The target is a DUF4890 domain-containing protein from Bacteroidota.

Target sequence: MKNTIILALFILFTAAIPAKAQNKKLNAEQKTELKQRFEDYRARLNLNPIQATEVRAIDSAYLMGLAELKKSSSGKFAKLKKFKGISADRDKKMKGVLNDTQYKQYLEFKEEMKQELKEMNQKQ

Starting binder: DDDDDDDIEEIIEYLKELLKDAIEEVEELMEEEKELKRSGASDEALAEVEAQLADAKMIIKELKFELAEAAA

Computed backbone of the complex, before any changes:
Amino acid sequence: MKNTIILALFILFTAAIPAKAQNKKLNAEQKTELKQRFEDYRARLNLNPIQATEVRAIDSAYLMGLAELKKSSSGKFAKLKKFKGISADRDKKMKGVLNDTQYKQYLEFKEEMKQELKEMNQKQ
Amino acid sequence: DDDDDDDIEEIIEYLKELLKDAIEEVEELMEEEKELKRSGASDEALAEVEAQLADAKMIIKELKFELAEAAA
């Protein structure tokens, strides 16, 4: 079993990423809390199978966009600006797949996690 | 051996590089804001720098979220 629940949100590189991709700065307790938060979010979002397939495609396109950005020879500021556009494009595509309630939950979860990560970073 | 994490590892390292760059951009904008205040710059110039600073801080938060998502 490859943690399909968690891996569906991390999209496409699920089984290939053991300890190194898990960011060694996080201790085991913090990783467990992070996984629980993403699992709770996925349950609240409650995607149907068609939406889940479309979300995986959106996340695949997002990762391809990051890979293209990495290959570019753009300068530091230009890369940040392009990253902002790639991230905004992901949100726009999600809006097209999710209903209004789901899209609000998607945005709220992102904001909630940004605050939680700030607090985790301070308590290390 | 590497255990097939080459593509994800490369993306994670790139996100960390972008995060470093975004943090440097915030520091540069904060210094610019201080210099504009010291030199008596117009309200419009200060508002532009503050808008750029808010934007860069938003990018930092997004990058931290993406790194956490990759770790979970």

All structures and outcomes here were computed, and no binding was measured.

The first mutant combined Asp3→Phe, at a loop position without steady target contact, with Leu63→Trp in the binder's second helix, where leucine lay against target Phe83. The sequence containing both was predicted to bind far more loosely than the starting design. No reliable placement emerged. The bulky indole may have crowded Phe83, but this pair alone could not separate the two effects. The starting binder remained the working design.

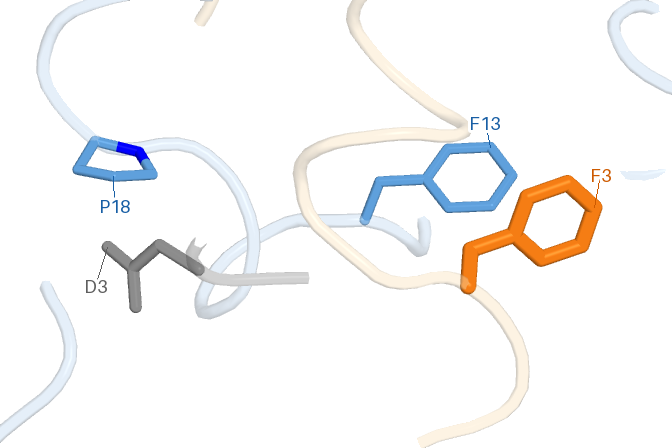
Asp3→Phe overlaid on the earlier pose near target Phe13 and Pro18, with the old side chain gray, the new one orange and target residues blue. The close-ups each come from a single predicted structure, whose polar contacts are dashed; a bond that most other predictions lack is treated as absent in the text.

Tyr14→Phe and Lys37→Ile both lay in the first helix, where the tyrosine touched target Leu69 and Lys70 and the lysine had no regular partner. This mutant was expected to bind more avidly, and became the working design. The pose shifted, and Phe14 added target Lys79 to its contacts while Ile37 stayed clear. Shedding the hydroxyl may have suited a surface of leucine and lysine methylenes, although Ile37 could have helped indirectly.

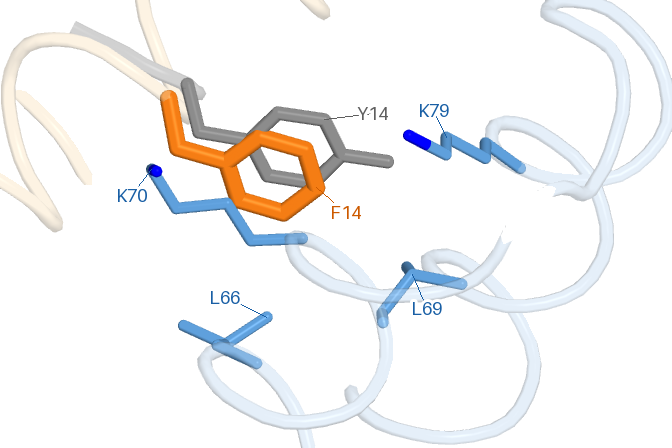
Tyr14→Phe beside target Leu66, Leu69, Lys70 and Lys79.

Asp3→Phe was next made alone, again replacing an aspartate with no steady partner. Carrying it, the binder was predicted to attach more firmly, and the mutation was kept. In a shifted pose, the ring settled against target Leu63 and Met64, apparently covering a nonpolar patch ill suited to a carboxylate. This pointed to Trp63 as the likelier liability in the first mutant.

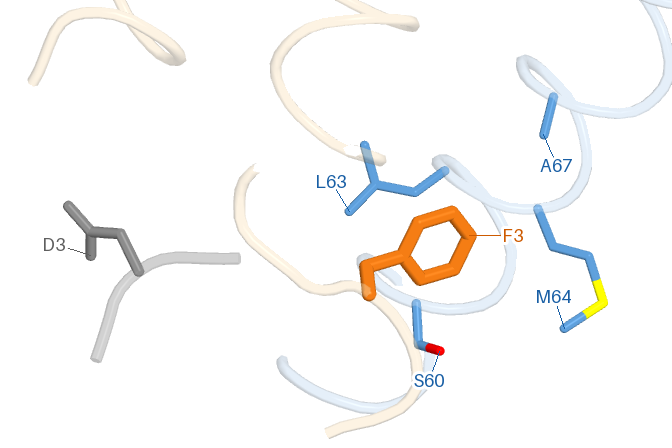
Asp3→Phe near target Ser60, Leu63, Met64 and Ala67, with the old binder overlaid on the new pose.

Glu62→Pro and Leu63→Val altered neighbors in the second helix that both touched target Phe83. The glutamate also hydrogen-bonded to target Ser87 and formed salt bridges with Lys110 and Lys114. Following these mutations, predicted binding was sharply reduced, and they were dropped. The binder docked differently, with Pro62 only grazing target Glu111 and Lys114, and Val63 meeting Leu107 and Glu111. Proline cannot supply the glutamate's polar bonds, and both new residues are poorer helix formers, so either could have contributed.

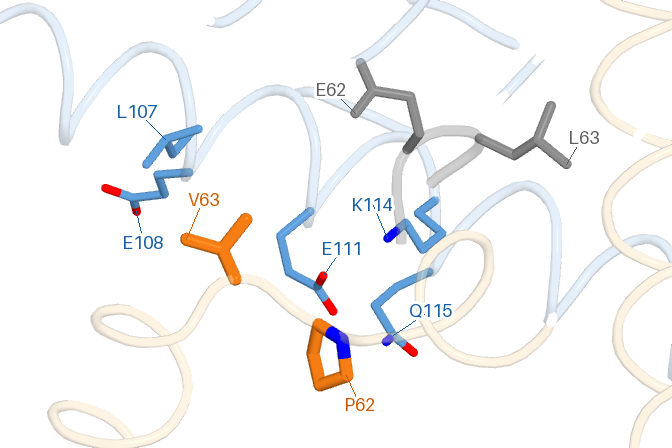
Glu62→Pro and Leu63→Val near target Leu107, Glu111 and Lys114, with the old binder overlaid on the new pose.

Glu62→Arg and Leu63→Phe replaced the same salt-bridging glutamate and the same leucine beside target Phe83. The resulting sequence was predicted to bind much more loosely and was set aside. Its position on the target was uncertain. Arginine would have brought positive charge toward target Lys110 and Lys114, while phenylalanine may have been too large for the leucine's space.

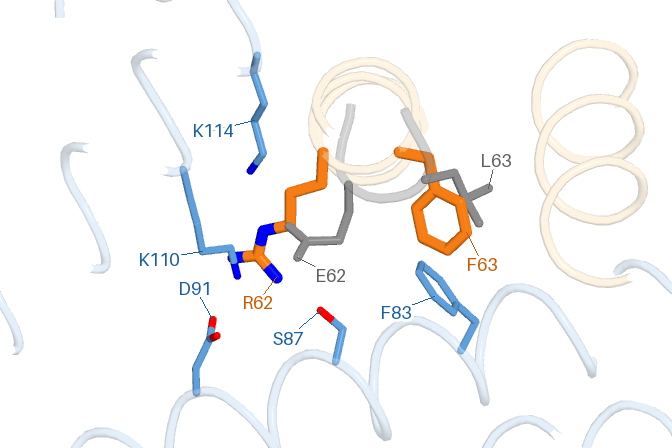
Glu62→Arg and Leu63→Phe overlaid on the earlier pose near target Phe83, Ser87, Lys110 and Lys114.

Ala22→Asn changed a first-helix residue resting on target Leu80, and Lys57→Arg a second-helix residue with no lasting contact. This mutant was expected to bind far less avidly and was not retained. No dependable complex was obtained. A larger, polar amide against leucine seemed a likelier cause than the conservative exchange at 57, though neither was tested alone.

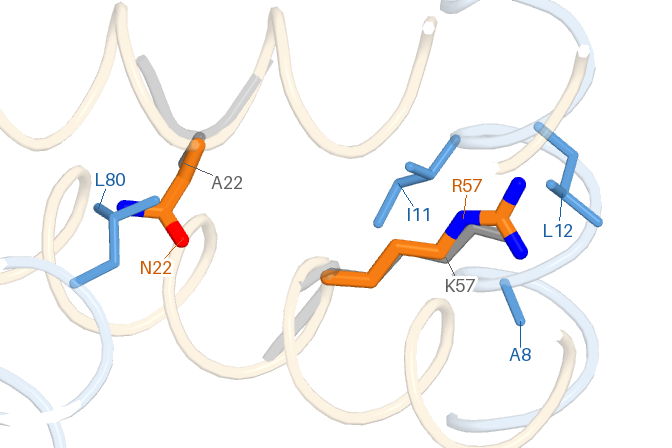
Ala22→Asn and Lys57→Arg overlaid on the earlier pose near target Ala8, Ile11, Leu12 and Leu80.

Met30→Gln, at a first-helix position clear of the target, accompanied Ala72→Val at the binder's C-terminus, where alanine touched target Phe38. With these, the binder was predicted to attach more firmly, and both entered the working design. Val72 reached target Leu34 and Lys35 as well as Phe38, while Gln30 remained uninvolved. The branched side chain plausibly filled that largely nonpolar corner better, although its share of the gain was not isolated.

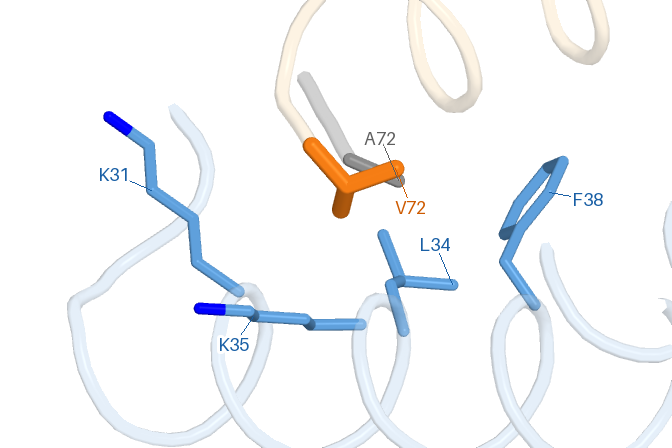
Ala72→Val beside target Lys31, Leu34, Lys35 and Phe38.

Phe3→Gln replaced the ring lying on target Leu63 and Met64. Following this mutation, modelled binding was reduced, so phenylalanine stayed. Gln3 found no consistent partner, and as the pose shifted, binder Ile11 lost target Leu63 and binder Leu15 lost Phe83. Like the original aspartate, glutamine was probably too polar for the patch.

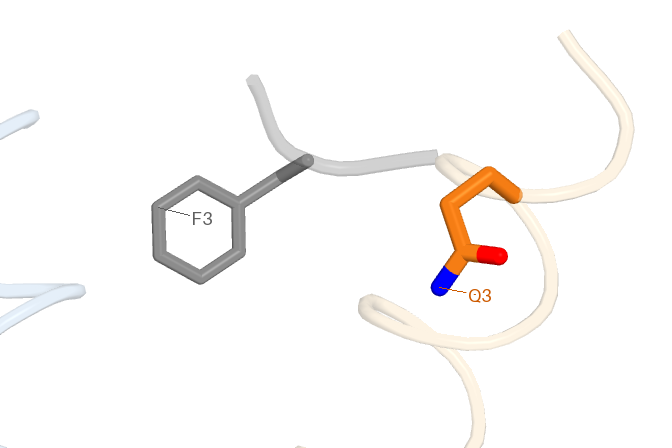
Phe3→Gln, with the old binder overlaid on the new pose and no target residue near enough to draw.

Phe3→Ser changed that ring again, while Glu62→Trp replaced the glutamate bonded to target Ser87, Lys110 and Lys114. The sequence containing both was predicted to bind far more loosely and was discarded. It could not be placed with confidence. Serine offered little nonpolar surface and tryptophan no negative charge, so separate anchors were probably weakened together.

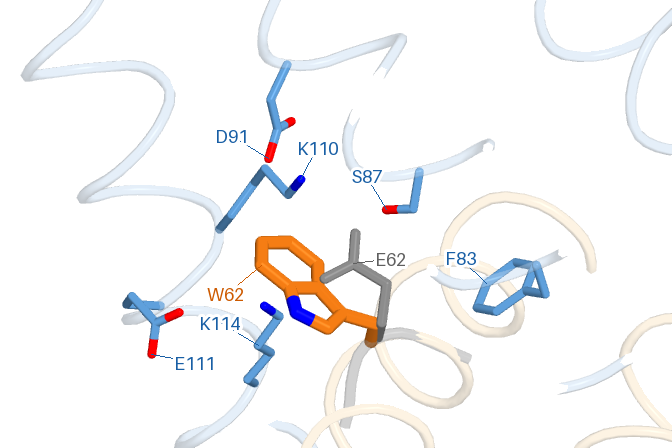
Glu62→Trp overlaid on the earlier pose near target Phe83, Ser87, Lys110 and Lys114.

Phe3→Ile, at the same contact with target Leu63 and Met64, was paired with Lys64→Pro in the second helix, where lysine merely brushed target Leu117 and Asn121. This mutant was expected to bind much less avidly, leaving the working design unchanged. Again no pose was trustworthy. Proline lacks the amide hydrogen a helix needs and may have distorted this one, so the result said little about isoleucine at 3.

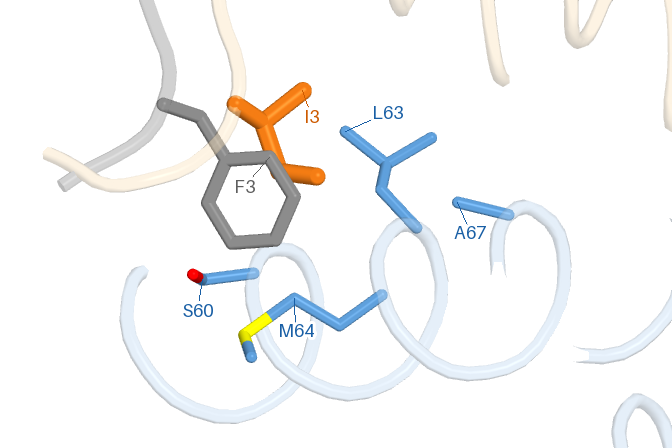
Phe3→Ile beside target Ser60, Leu63, Met64 and Ala67.

Asp1→Asn and Val72→Leu changed the binder's two ends, where aspartate had no steady partner and valine touched target Leu34, Lys35 and Phe38. Carrying these, the binder was predicted to attach far less firmly, and neither was kept. Asn1 stayed free, while in a shifted pose Leu72 retained Leu34 and Phe38 but lost Lys35. The longer side chain may have fitted less well, but so modest a contact change did not explain so large a loss.

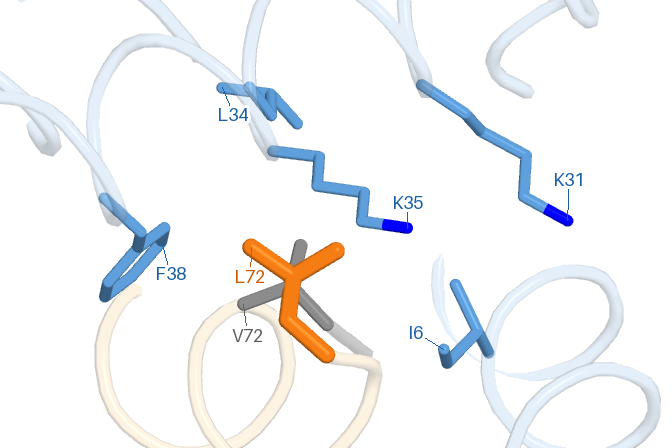
Val72→Leu beside target Ile6, Lys31, Leu34, Lys35 and Phe38.

Glu25→Arg reversed the charge of a first-helix residue touching target Phe77, and Lys57→Phe replaced a lysine without regular contact. Following these mutations, predicted binding was enhanced, and both were carried forward. Arg25 remained against Phe77, and Phe57 met target Ala15. Arginine can pair favorably with an aromatic face, and phenylalanine added nonpolar contact, so either might have accounted for the gain.

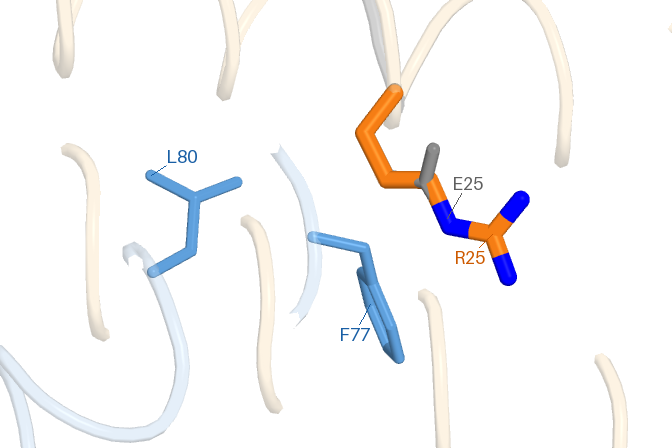
Glu25→Arg near target Phe77 and Leu80, with the old binder overlaid on the new pose.

Ile23→His changed a first-helix residue that lay against target Ala19, Gln22 and Asn23. The sequence containing it was predicted to bind about as tightly as the working design, which kept its isoleucine. His23 made no persistent contact, and binder Lys64 lost a hydrogen bond to the backbone of target Gln22. These contacts with the target's N-terminal stretch therefore appeared to contribute little.

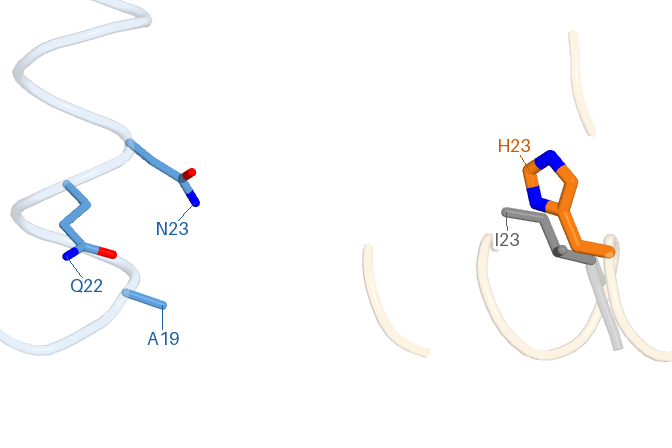
Ile23→His beside target Ala19, Gln22 and Asn23.

Ile11→Phe altered a first-helix residue seated against target Leu63 and Leu66. The mutant was expected to bind far less avidly and was not adopted. Phe11 touched the same leucines, but binder Phe3 lost target Met64, and binder Phe14 and Leu18 both lost target Lys79. The larger ring probably acted as a wedge, easing neighboring side chains off the surface.

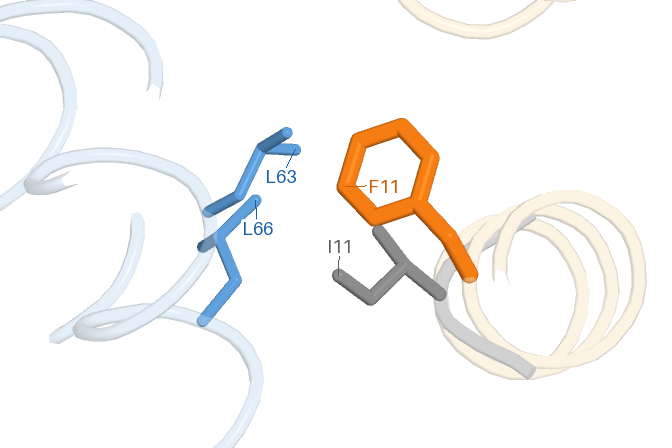
Ile11→Phe beside target Leu63 and Leu66.

Lys64→Leu and Glu69→Arg both lay in the second helix. The lysine hydrogen-bonded to the backbone of target Gln22, and the glutamate touched target Phe38 and formed a salt bridge with Arg90. With these mutations, the binder was predicted to attach much less firmly, and they were dropped. The pose moved, Leu64 only skimmed target Leu117, and binder Glu62 lost its hydrogen bond to Ser87. Arg69 still touched Phe38 but now lay close to Arg90. Repulsion there seemed the likelier cause, since the Gln22 bond had been lost with little effect in the His23 mutant.

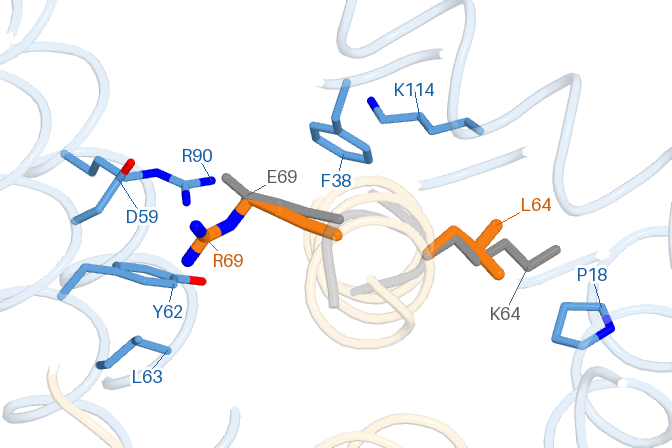
Lys64→Leu and Glu69→Arg near target Phe38, Tyr62 and Arg90, with the old binder overlaid on the new pose.

Glu28→Leu replaced a first-helix glutamate that by then had no steady partner, and Lys61→Asp a second-helix lysine lying against target Lys114. Following these mutations, modelled binding was enhanced, and both were retained. Leu28 met target Phe77, as did binder Glu24, and binder Arg25 reached Leu80, while contacts with target Gln22 and Asn23 receded. Asp61 stayed beside Lys114 without a defined salt bridge. Better coverage of Phe77 and removal of a like-charge pairing were both plausible contributions.

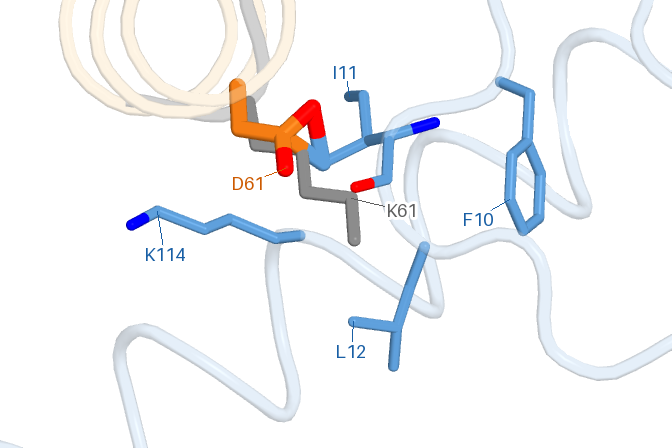
Lys61→Asp near target Phe10, Ile11, Leu12 and Lys114.

This working design was the best overall, with a confidently modelled interface and far stronger predicted binding than the start. It carried Asp3→Phe, Tyr14→Phe, Glu25→Arg, Glu28→Leu, Met30→Gln, Lys37→Ile, Lys57→Phe, Lys61→Asp and Ala72→Val.

Final binder: DDFDDDDIEEIIEFLKELLKDAIERVELLQEEEKELIRSGASDEALAEVEAQLADAFMIIDELKFELAEAAV

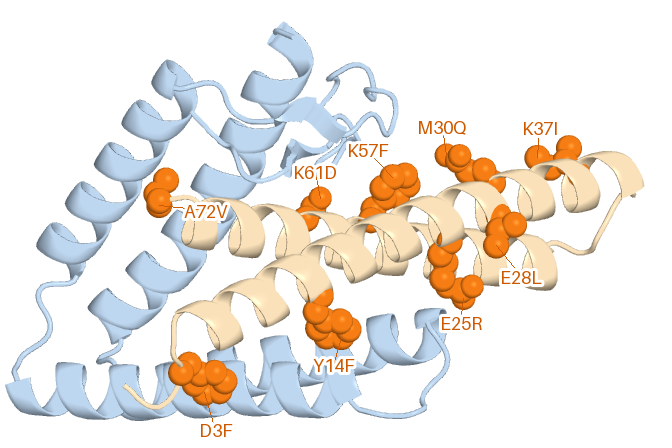
The final complex, with the target pale blue, the binder pale orange and side chains differing from the start as orange spheres.

The predictions favored closely fitted nonpolar side chains along this target's helices. Binder Phe3, the only gain isolated by a single mutation, covered target Leu63 and Met64. Binder Ile11 met Leu63 and Leu66, and Phe14 lay against Leu69, Lys70 and Lys79. Binder Leu18, Ala22, Ile59 and Leu63 gathered around target Leu80 and Phe83, and binder Arg25 and Leu28 covered Phe77. Further along, binder Phe65 sat among target Phe38, Phe109 and Met113, with a compact valine at 72 beside Leu34 and Phe38.

Around these contacts, the favored designs set acidic residues against the target's basic ones: binder Glu24 with Lys76, Asp55 with Lys84, Asp61 near Lys114, Glu62 with Lys110 and Lys114, and Glu66 with Arg90. The clearest features to avoid were a polar residue at binder position 3 and an aromatic ring at 11. Paired mutations also argued, less conclusively, against proline in the second helix, loss of the acid at 62, positive charge at 69, asparagine at 22, leucine at 72, and replacement of the leucine at 63.